Antibody side chains against the Ada metal-binding domain

A surface that mixes long, charged side chains with very short ones poses an awkward chemical problem. Arginine and lysine are costly to strip of water, while alanine and glycine offer little to grip and leave the backbone exposed. Such a patch, spread over helix, strand and loop, was the site here, on a bacterial Ada DNA repair metal-binding domain-containing protein. The binder was an antibody Fv. All structures and binding effects described here were predicted by computation, and none was measured.

Target sequence: MDEDALYDAFLARDAAHNGTVWAGVTSTGIYCRFTCTARKPLRKNTRFFNSPEAARAAGLRACKRCDPDSA

Starting heavy and light chains: VH: EVQLLESGGGLVQPGGSLRLSCAASGFTFSDYLMNWVRQAPGKGLEWVSSIYPNGSKTYYADSLKGRFTISRDNSKNTLYLQMNSLRAEDTAVYYCARAQTVAFDIWGQGTLVTVSS VL: QSVLTQPPSASGTPGQRVTISCTGTSSLIGALDFLSWYQQLPGTAPKLLIYGADKRPSGVPNRFSGSKSGTSASLAISGLRSEDFADYYCGTFDPSSIRWVFGGGTRLEIK

Co-folded model of the target and the binder:
């Protein structure tokens, strides 16, 4: 998966990846859906995960605004 | 002040068991992935186990072969490691660590486990 | 067993700059965006120095800095002091295997 393309989709709040890819924010320690309404982090602070499980196991916490663990 | 304080280490014979505890204070314990990391004398750091904030999922290093069980009691702000069938190679200082931002940002002082006949 | 490779030792003189490398296998390229560095002074617990490859926690002096390029990351320590004598570890999380990994550590000597 091209992470630059994913970041562009994340900035655009593109719903195409909801439920399949999650954005991890290393500066705040949270992970989000792409459609989260919060201000988007810099590219260097963003990493992508293929499951909420992987994001949590990396020590990230679910964003309370977008509730990324909801099906 | 954010703190982690391990206890329960000691001398044990091969095949024995120990239960380690880690008391957390100064932060909302139930929000964080908690971890055990060990360090054999004169050696490097080795991740042992992780447990989800709500306790629903656990992960273990392959080298443990099912001998260790991580658990937590969020009402007591305490992390545990049950170690069974101990071997000489389990001799190490065991650290409790909080994970945040894809890093272990808070560490306890460690508790020494010595497995010796 | 470590997929993160560090030199076993490094040295420098007081006031100078030293770098310590951490090289991952190609499977870890993305994980180096989240690489962390830890300082372990003799007889003490590790302490986080750098997270997210280049970010310092509150209280870490700015003479410690991190960087990455490709499969390699570096910790730079400028203005070396005698108290920088320690072991330094890189570490990260591998999301494909759901495990945390550490480098083997680098012993920094101050002459």
């Amino acid at each position: 998966m091209d992470e630059d393309a994913l970041y562009d989709a994340f900035l655009a709040r593109d719903a195409a990846h909801n439920g399949t890819v999650w954005a991890g924010v290393t500066s705040t320690g949270i992970y989000c859906r792409f459609t989260c309404t919060a201000r988007k982090p810099l590219r260097k602070n963003t990493r992508f995960f293929n499951s909420p499980e992987a994001a949590r196991a990396a020590g990230l916490r679910a964003c309370k605004r977008c509730d990324p663990d909801s099906a | 002040e954010v703190q982690l304080l391990e206890s329960g280490g000691g001398l044990v014979q091969p095949g024995g068991s120990l239960r380690l505890s880690c008391a957390a204070s100064g932060f909302t314990f139930s929000d964080y992935l908690m971890n055990w990391v060990r360090q054999a004398p004169g050696k490097g750091l080795e991740w042992v186990s992780s447990i989800y904030p709500n306790g629903s999922k656990t992960y273990y290093a392959d080298s443990l072969k099912g001998r260790f069980t991580i658990s937590r009691d969020n009402s007591k702000n305490t992390l545990y490691l049950q170690m069974n069938s101990l071997r000489a190679e389990d001799t190490a200082v065991y650290y409790c660590a909080r994970a945040q931002t894809v890093a272990f940002d808070i560490w306890g002082q460690g508790t020494l486990v010595t497995v010796s006949s | 067993q470590s997929v993160l490779t560090q030199p076993p030792s490094a040295s420098g003189t007081p006031g100078q700059r030293v770098t310590i490398s951490c090289t991952g296998t190609s499977s870890l390229i993305g994980a180096l965006d989240f690489l962390s560095w830890y300082q372990q002074l003799p007889g003490t617990a590790p302490k986080l120095l750098i997270y997210g490859a280049d970010k310092r926690p509150s209280g870490v002096p700015n003479r410690f800095s991190g960087s990455k390029s490709g499969t390699s990351a570096s910790l730079a320590i400028s203005g070396l002091r005698s108290e920088d004598f320690a072991d330094y570890y890189c570490g990260t999380f591998d999301p494909s295997s759901i495990r945390w990994v550490f480098g083997g550590g680098t012993r920094l000597e101050i002459k």

Residues are numbered sequentially along each chain, without an antibody numbering scheme. Each mutant was made from, and compared with, the best design up to that point, called the working design.

Mutant 1. Heavy Tyr32Ile, in CDR-H1, came out about level with the starting design in the prediction. The tyrosine had rested against target Arg61, which the shorter isoleucine only grazed. That ring contact apparently contributed little. The working design kept tyrosine.

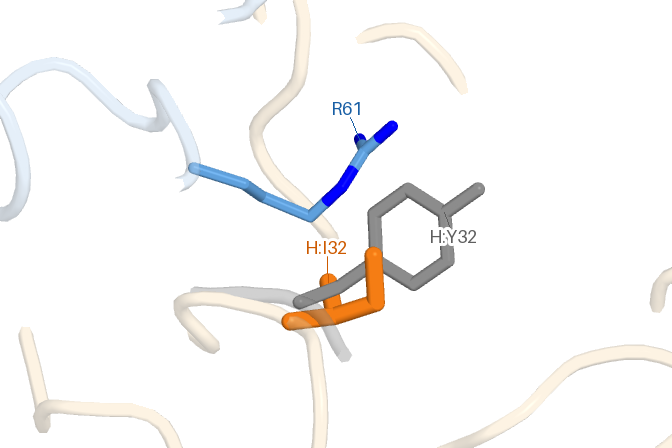
Heavy Tyr32Ile beside target Arg61, with the old side chain gray, the new one orange and target residues blue. Each close-up shows one of several predicted models, with close polar atoms joined by dashes; only those that persist from model to model count as bonds in the text.

Mutant 2. Two CDR-L3 swaps, light Pro95Tyr and light Trp100Asn, together came out far behind in the prediction. Pro95 had lain at the edge of target Phe49 and Ala54, while Trp100 had covered target Ala58 and hydrogen-bonded to the backbone of target Ala57. The mutant could not be placed reliably on the target. Added bulk at one position or lost ring surface at the other might have been responsible, and neither swap was kept.

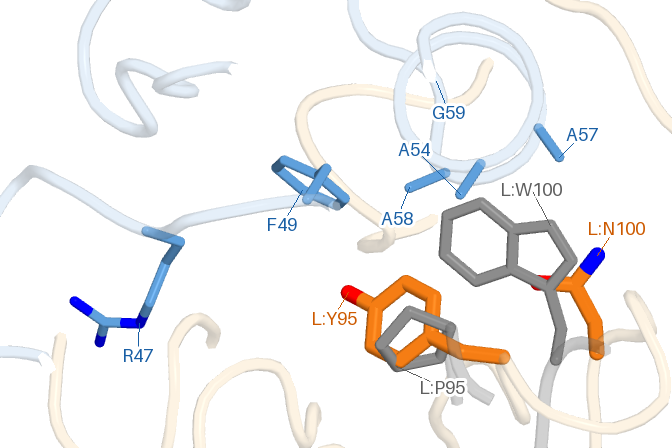
Light Pro95Tyr and Trp100Asn, with target Phe49, Ala54, Ala57 and Ala58.

Mutant 3. Heavy Leu33Ile with heavy Thr101Gln came out ahead in the prediction. In CDR-H1, isoleucine retained the leucine's contact with target Ala57 but not with Gly59. In CDR-H3, threonine had simply leaned on target Thr26. Glutamine hydrogen-bonded to the backbone of target Thr26 and Ser27, touched Thr28, and paired its own backbone with that of Gly59. Light Lys55 also reached target Ser27, while heavy Gln100 lost its hydrogen bond to target Arg61. A long arm ending in an amide suits exposed loop backbone, although this pair could not show which swap mattered. Both entered the working design.

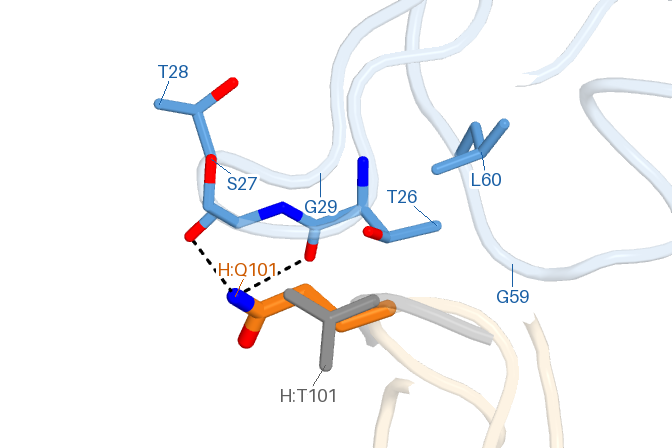
Heavy Thr101Gln, with target Thr26, Ser27, Thr28 and Gly59.

Mutant 4. Light Trp100Tyr, made alone, fell far behind in the prediction. Tryptophan had been lying against target Ala58, and with tyrosine no dependable binding arrangement emerged. Aromatic character alone was therefore insufficient. The broad indole may have been needed to cover the alanine or to support the neighbouring antibody loops, and it stayed.

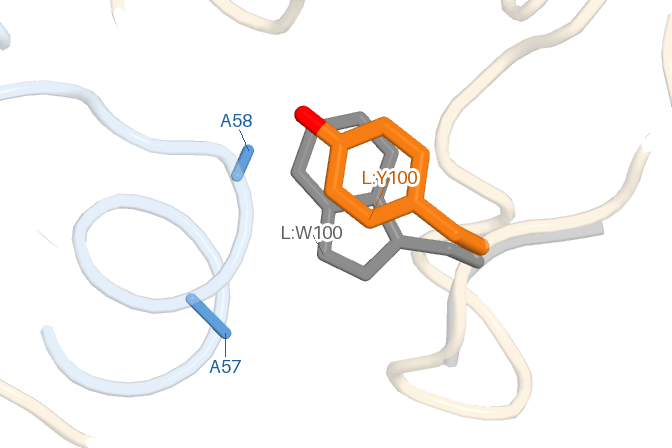
Light Trp100Tyr near target Ala57 and Ala58.

Mutant 5. With heavy Gln101Val, the mutant came out behind in the prediction. Valine preserved the backbone pairing with target Gly59, but lost the hydrogen bonds to target Thr26 and Ser27 and the contact with Thr28. Its short hydrocarbon side chain has no group that can bond to backbone. This isolated swap supported a real role for glutamine, which was retained.

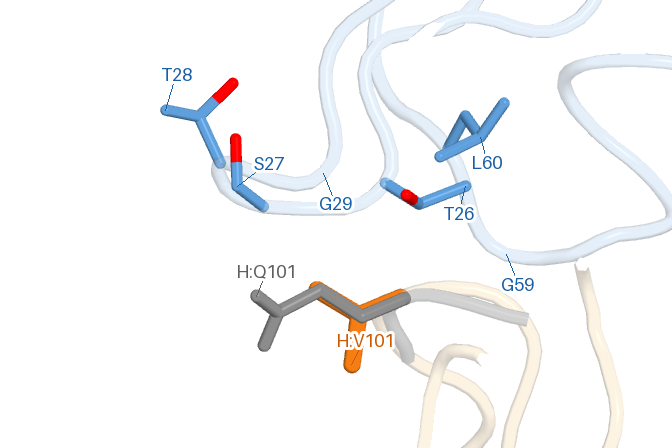
Heavy Gln101Val, with target Thr26, Ser27, Thr28 and Gly59.

Mutant 6. Light Asp33Arg reversed a charge in CDR-L1 and came out roughly even in the prediction. Aspartate had lain against target Arg47, forming a salt bridge and a backbone hydrogen bond. Arginine instead bridged to target Glu3 and touched Lys44, but came close to the like charge of Arg43. Light Gly30 picked up a backbone hydrogen bond to target Arg47, and heavy Gln101 met target Gly29. The gains and losses plausibly cancelled, and aspartate remained.

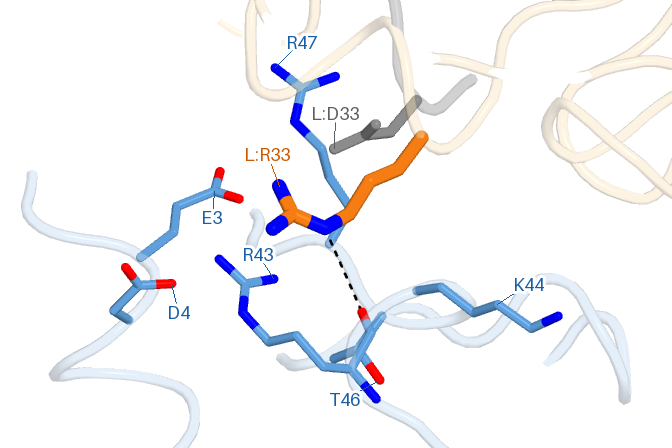
Light Asp33Arg among target Glu3, Arg43, Lys44 and Arg47.

Mutant 7. The prediction put light Phe34Leu, also in CDR-L1, about level with the working design. Phenylalanine had spanned target Thr26, Arg47 and Phe49, whereas leucine reached only Arg47. Light Gly30 again gained its backbone hydrogen bond to target Arg47, which may have offset the smaller packing surface. The swap was not adopted.

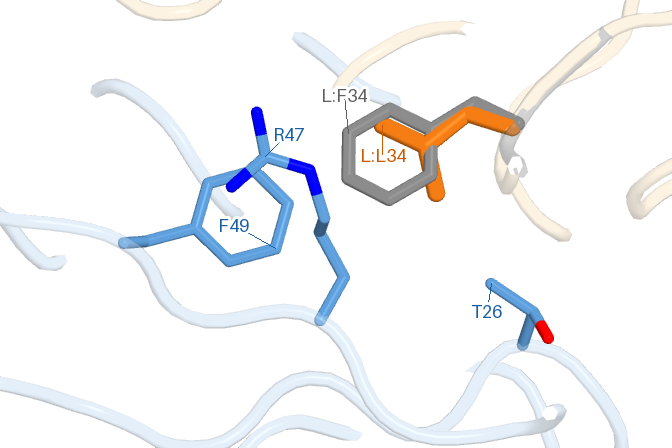
Light Phe34Leu facing target Thr26, Arg47 and Phe49.

Mutant 8. Heavy Ile33Trp and heavy Ala103Val, combined, landed far behind in the prediction. Ile33 had sat against target Ala57, and Ala103 in CDR-H3 had only brushed target Ala58. Both replacements were larger, and the modelled complex became too uncertain to interpret. Crowding against the target helix was a reasonable inference, though it could not be assigned to either swap. Both were dropped.

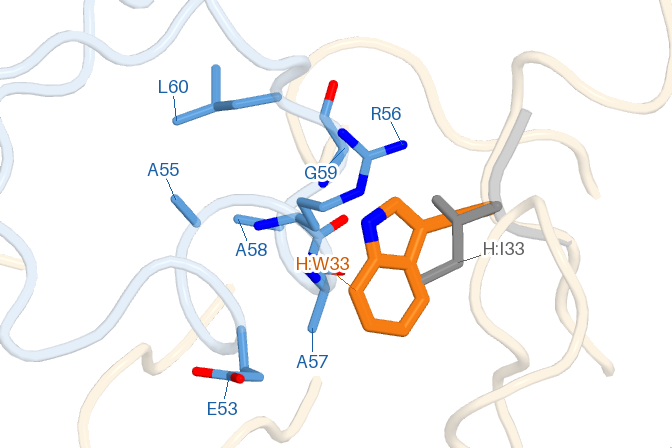
Heavy Ile33Trp laid onto the earlier design's pose, with target Arg56, Ala57, Ala58 and Gly59.

Mutant 9. Heavy Tyr52Leu, in CDR-H2, came out ahead in the prediction. Tyrosine had touched target Glu53 and Arg56 and hydrogen-bonded to the Glu53 backbone. Leucine gave up that bond and settled against target Arg56 and Ala57. Heavy Gln101 gained contact with target Gly29, while light Phe93 lost target Ala54. A compact hydrocarbon probably fitted the alanine methyl and the arginine's nonpolar stem better, and a hydrogen bond that merely replaces one to water can be worth little. Leu52 joined the working design.

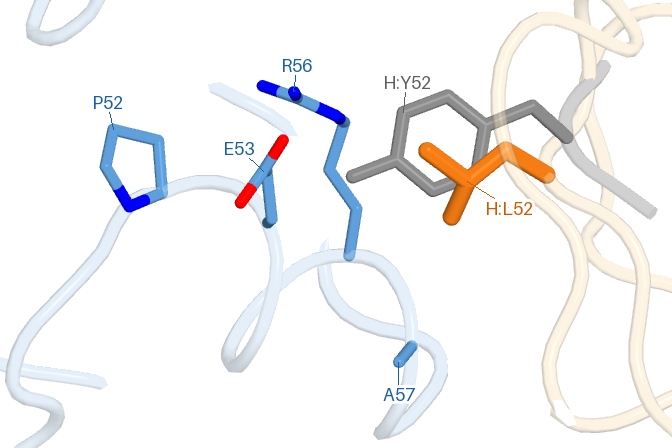
Heavy Tyr52Leu beside target Glu53, Arg56 and Ala57.

Mutant 10. Pairing heavy Gln101Ser with light Phe34Tyr left the mutant behind in the prediction. Serine, like valine, kept only the backbone pairing with target Gly59, which suggested that polarity without reach was not enough. Tyrosine held target Arg47 but lost the phenylalanine's contacts with Thr26 and Phe49, and heavy Leu52 slipped off target Ala57. Since both swaps shed contacts, neither could be blamed alone, and neither was carried forward.

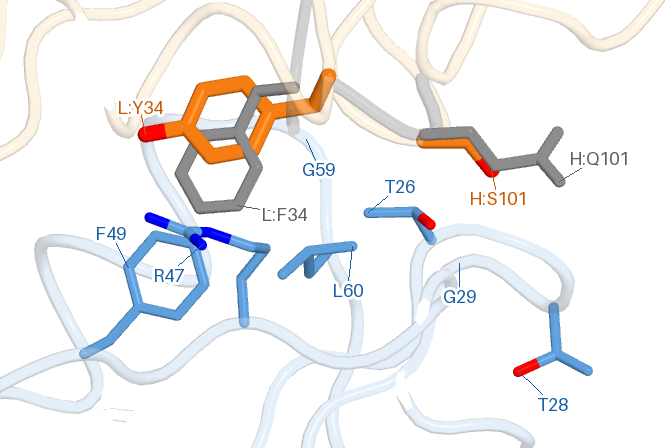
Heavy Gln101Ser and light Phe34Tyr, with target Thr26, Thr28, Arg47, Phe49 and Gly59.

Mutant 11. The framework swap light Tyr51Trp came out behind in the prediction. Tyrosine had scarcely reached target Thr26. Tryptophan made contact with target Ser27, but light Phe34 lost its packing against target Phe49. The larger ring may have disturbed its neighbours, trading a useful nonpolar contact for a poorer one. Tyrosine stayed.

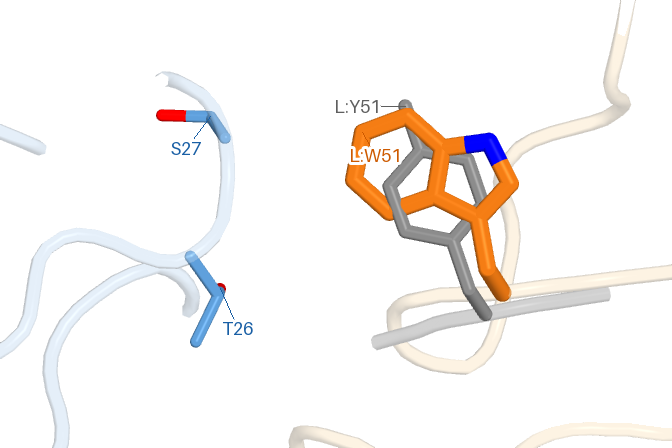
Light Tyr51Trp near target Thr26 and Ser27.

Mutant 12. Heavy Ile33Ser moved the design ahead in the prediction. Where isoleucine had only pressed on target Ala57, serine hydrogen-bonded to the backbone of target Arg56 and Ala57. Heavy Pro53 gained contact with target Arg56, and light Phe93 recovered target Ala54. Backbone carbonyls near the end of a helix often lack partners within the protein, so a small hydroxyl could plausibly satisfy them while allowing a close approach. The working design took Ser33.

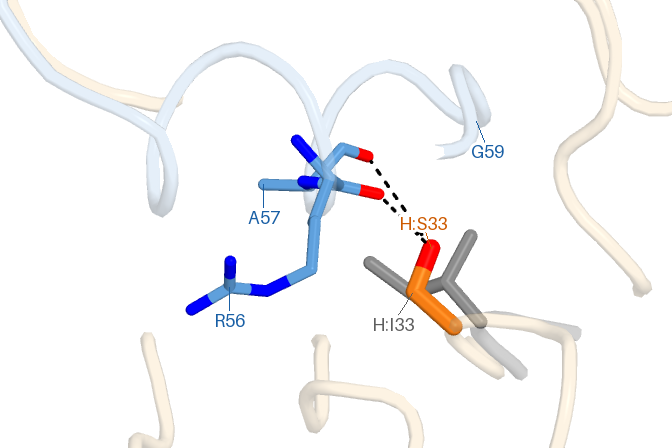
Heavy Ile33Ser, with target Arg56, Ala57 and Gly59.

Mutant 13. At the same position, heavy Ser33Arg came out far behind in the prediction. Serine's bonds to the backbone of target Arg56 and Ala57 gave way to a complex with no trustworthy geometry. Arginine can also donate hydrogen bonds, but it was probably too long for this spot and brought a positive charge towards target Arg56. Serine was kept.

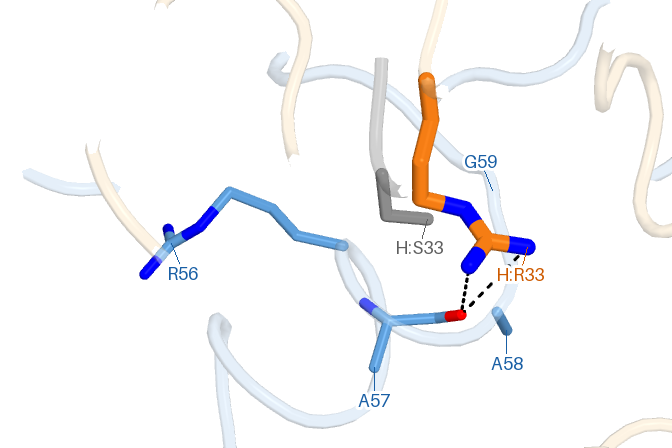
Heavy Ser33Arg beside target Arg56, Ala57, Ala58 and Gly59.

Mutant 14. For light Phe93Met in CDR-L3, the prediction placed the mutant behind. The ring had joined target Phe49 on a strand with Ala54, Ala57 and Ala58 on the helix, and methionine reached only the last two. Other contacts also lapsed: heavy Ser33 with target Ala57, heavy Val102 with target Leu60, and light Phe34 with target Phe49. A flat, rigid ring seemed to organise this nonpolar patch better than a flexible chain, so phenylalanine remained.

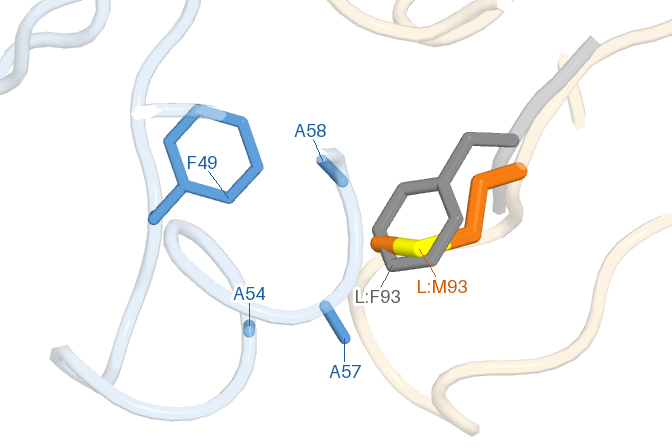
Light Phe93Met against target Phe49, Ala54, Ala57 and Ala58.

Mutant 15. Light Pro95Ile came out ahead in the prediction. Proline had touched only target Phe49, and isoleucine added target Arg47. Light Phe34 extended to target Asn45 and Thr46, and light Asp33 formed a salt bridge with target Arg43 while ceasing to pack against Arg47. Heavy Ser33 lost its bond to target Ala57, and heavy Gln101 its contact with target Thr28. The branched side chain likely covered the strand more fully, enough to outweigh those losses. Ile95 became part of the working design.

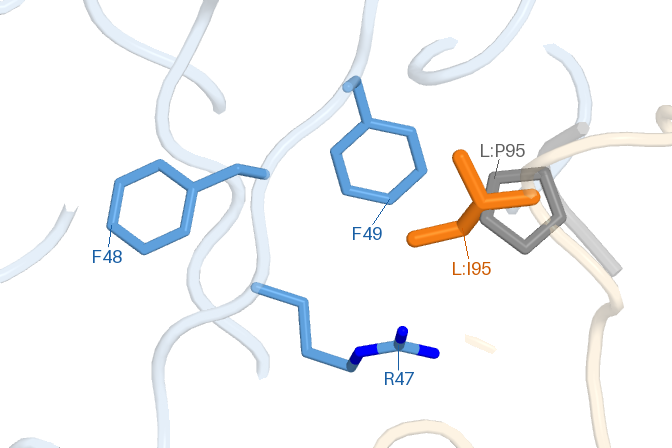
Light Pro95Ile near target Arg47, Phe48 and Phe49.

Mutant 16. Light Ile95Phe finished far behind in the prediction. The ring kept target Phe49 but left Arg47 for Ala54 and Ala58, and light Phe93 lost its own contact with target Phe49. The salt bridge from light Asp33 to target Arg43 and the contact of heavy Lys57 with target Glu53 also disappeared, although heavy Ser33 regained its bond to target Ala57. The new ring probably competed for space that light Phe93 already filled. Isoleucine was retained.

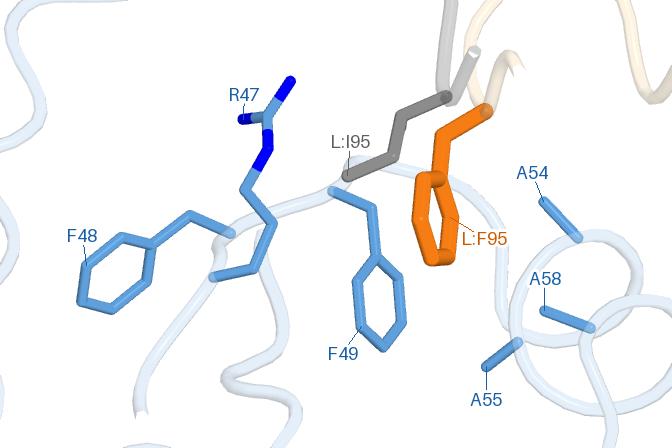
Light Ile95Phe, with target Arg47, Phe49, Ala54 and Ala58.

Mutant 17. Light Asp33Ile came out behind in the prediction. The salt bridge to target Arg43 was replaced by simple packing against target Lys44. Arginine, tolerated here in an earlier working design, had found an alternative charged partner, which isoleucine could not do. The position seemed to reward ion pairing, and aspartate stayed.

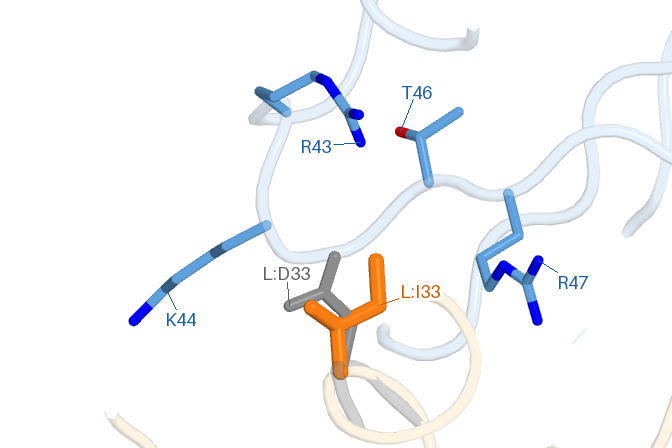
Light Asp33Ile among target Arg43, Lys44 and Arg47.

The best design overall was mutant 15, carrying heavy Leu33Ser, Tyr52Leu and Thr101Gln with light Pro95Ile. It came out far ahead of the starting design in the prediction, and its interface was modelled with confidence.

Final heavy and light chains: VH: EVQLLESGGGLVQPGGSLRLSCAASGFTFSDYSMNWVRQAPGKGLEWVSSILPNGSKTYYADSLKGRFTISRDNSKNTLYLQMNSLRAEDTAVYYCARAQQVAFDIWGQGTLVTVSS VL: QSVLTQPPSASGTPGQRVTISCTGTSSLIGALDFLSWYQQLPGTAPKLLIYGADKRPSGVPNRFSGSKSGTSASLAISGLRSEDFADYYCGTFDISSIRWVFGGGTRLEIK

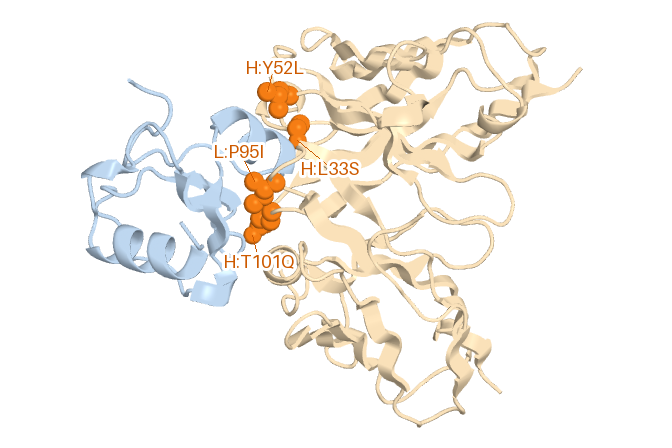
The whole final complex, with the target pale blue, the binder pale orange and side chains that differ from the start as orange spheres.

What the predictions favored at this target was a closely fitted nonpolar centre with polar groups of the right length around it. Light Phe93 and Trp100 supplied rings over target Ala58, with Phe93 also spanning target Phe49 and Ala57. Medium-sized aliphatic side chains suited the flanks: light Ile95 on target Arg47 and Phe49, and heavy Leu52 on target Arg56 and Ala57. Exposed target backbone was best met by a small hydroxyl at heavy 33, for Arg56, and a long amide at heavy 101, for Thr26 and Ser27. Light 33 did best with a side chain able to form a salt bridge, finally aspartate with target Arg43, while heavy 32 and light 34 tolerated an aliphatic replacement. The predictions argued against long or bulky side chains at heavy 33, an aromatic ring at light 95, tryptophan at light 51, shortening heavy Gln101, and replacing light Phe93 or Trp100.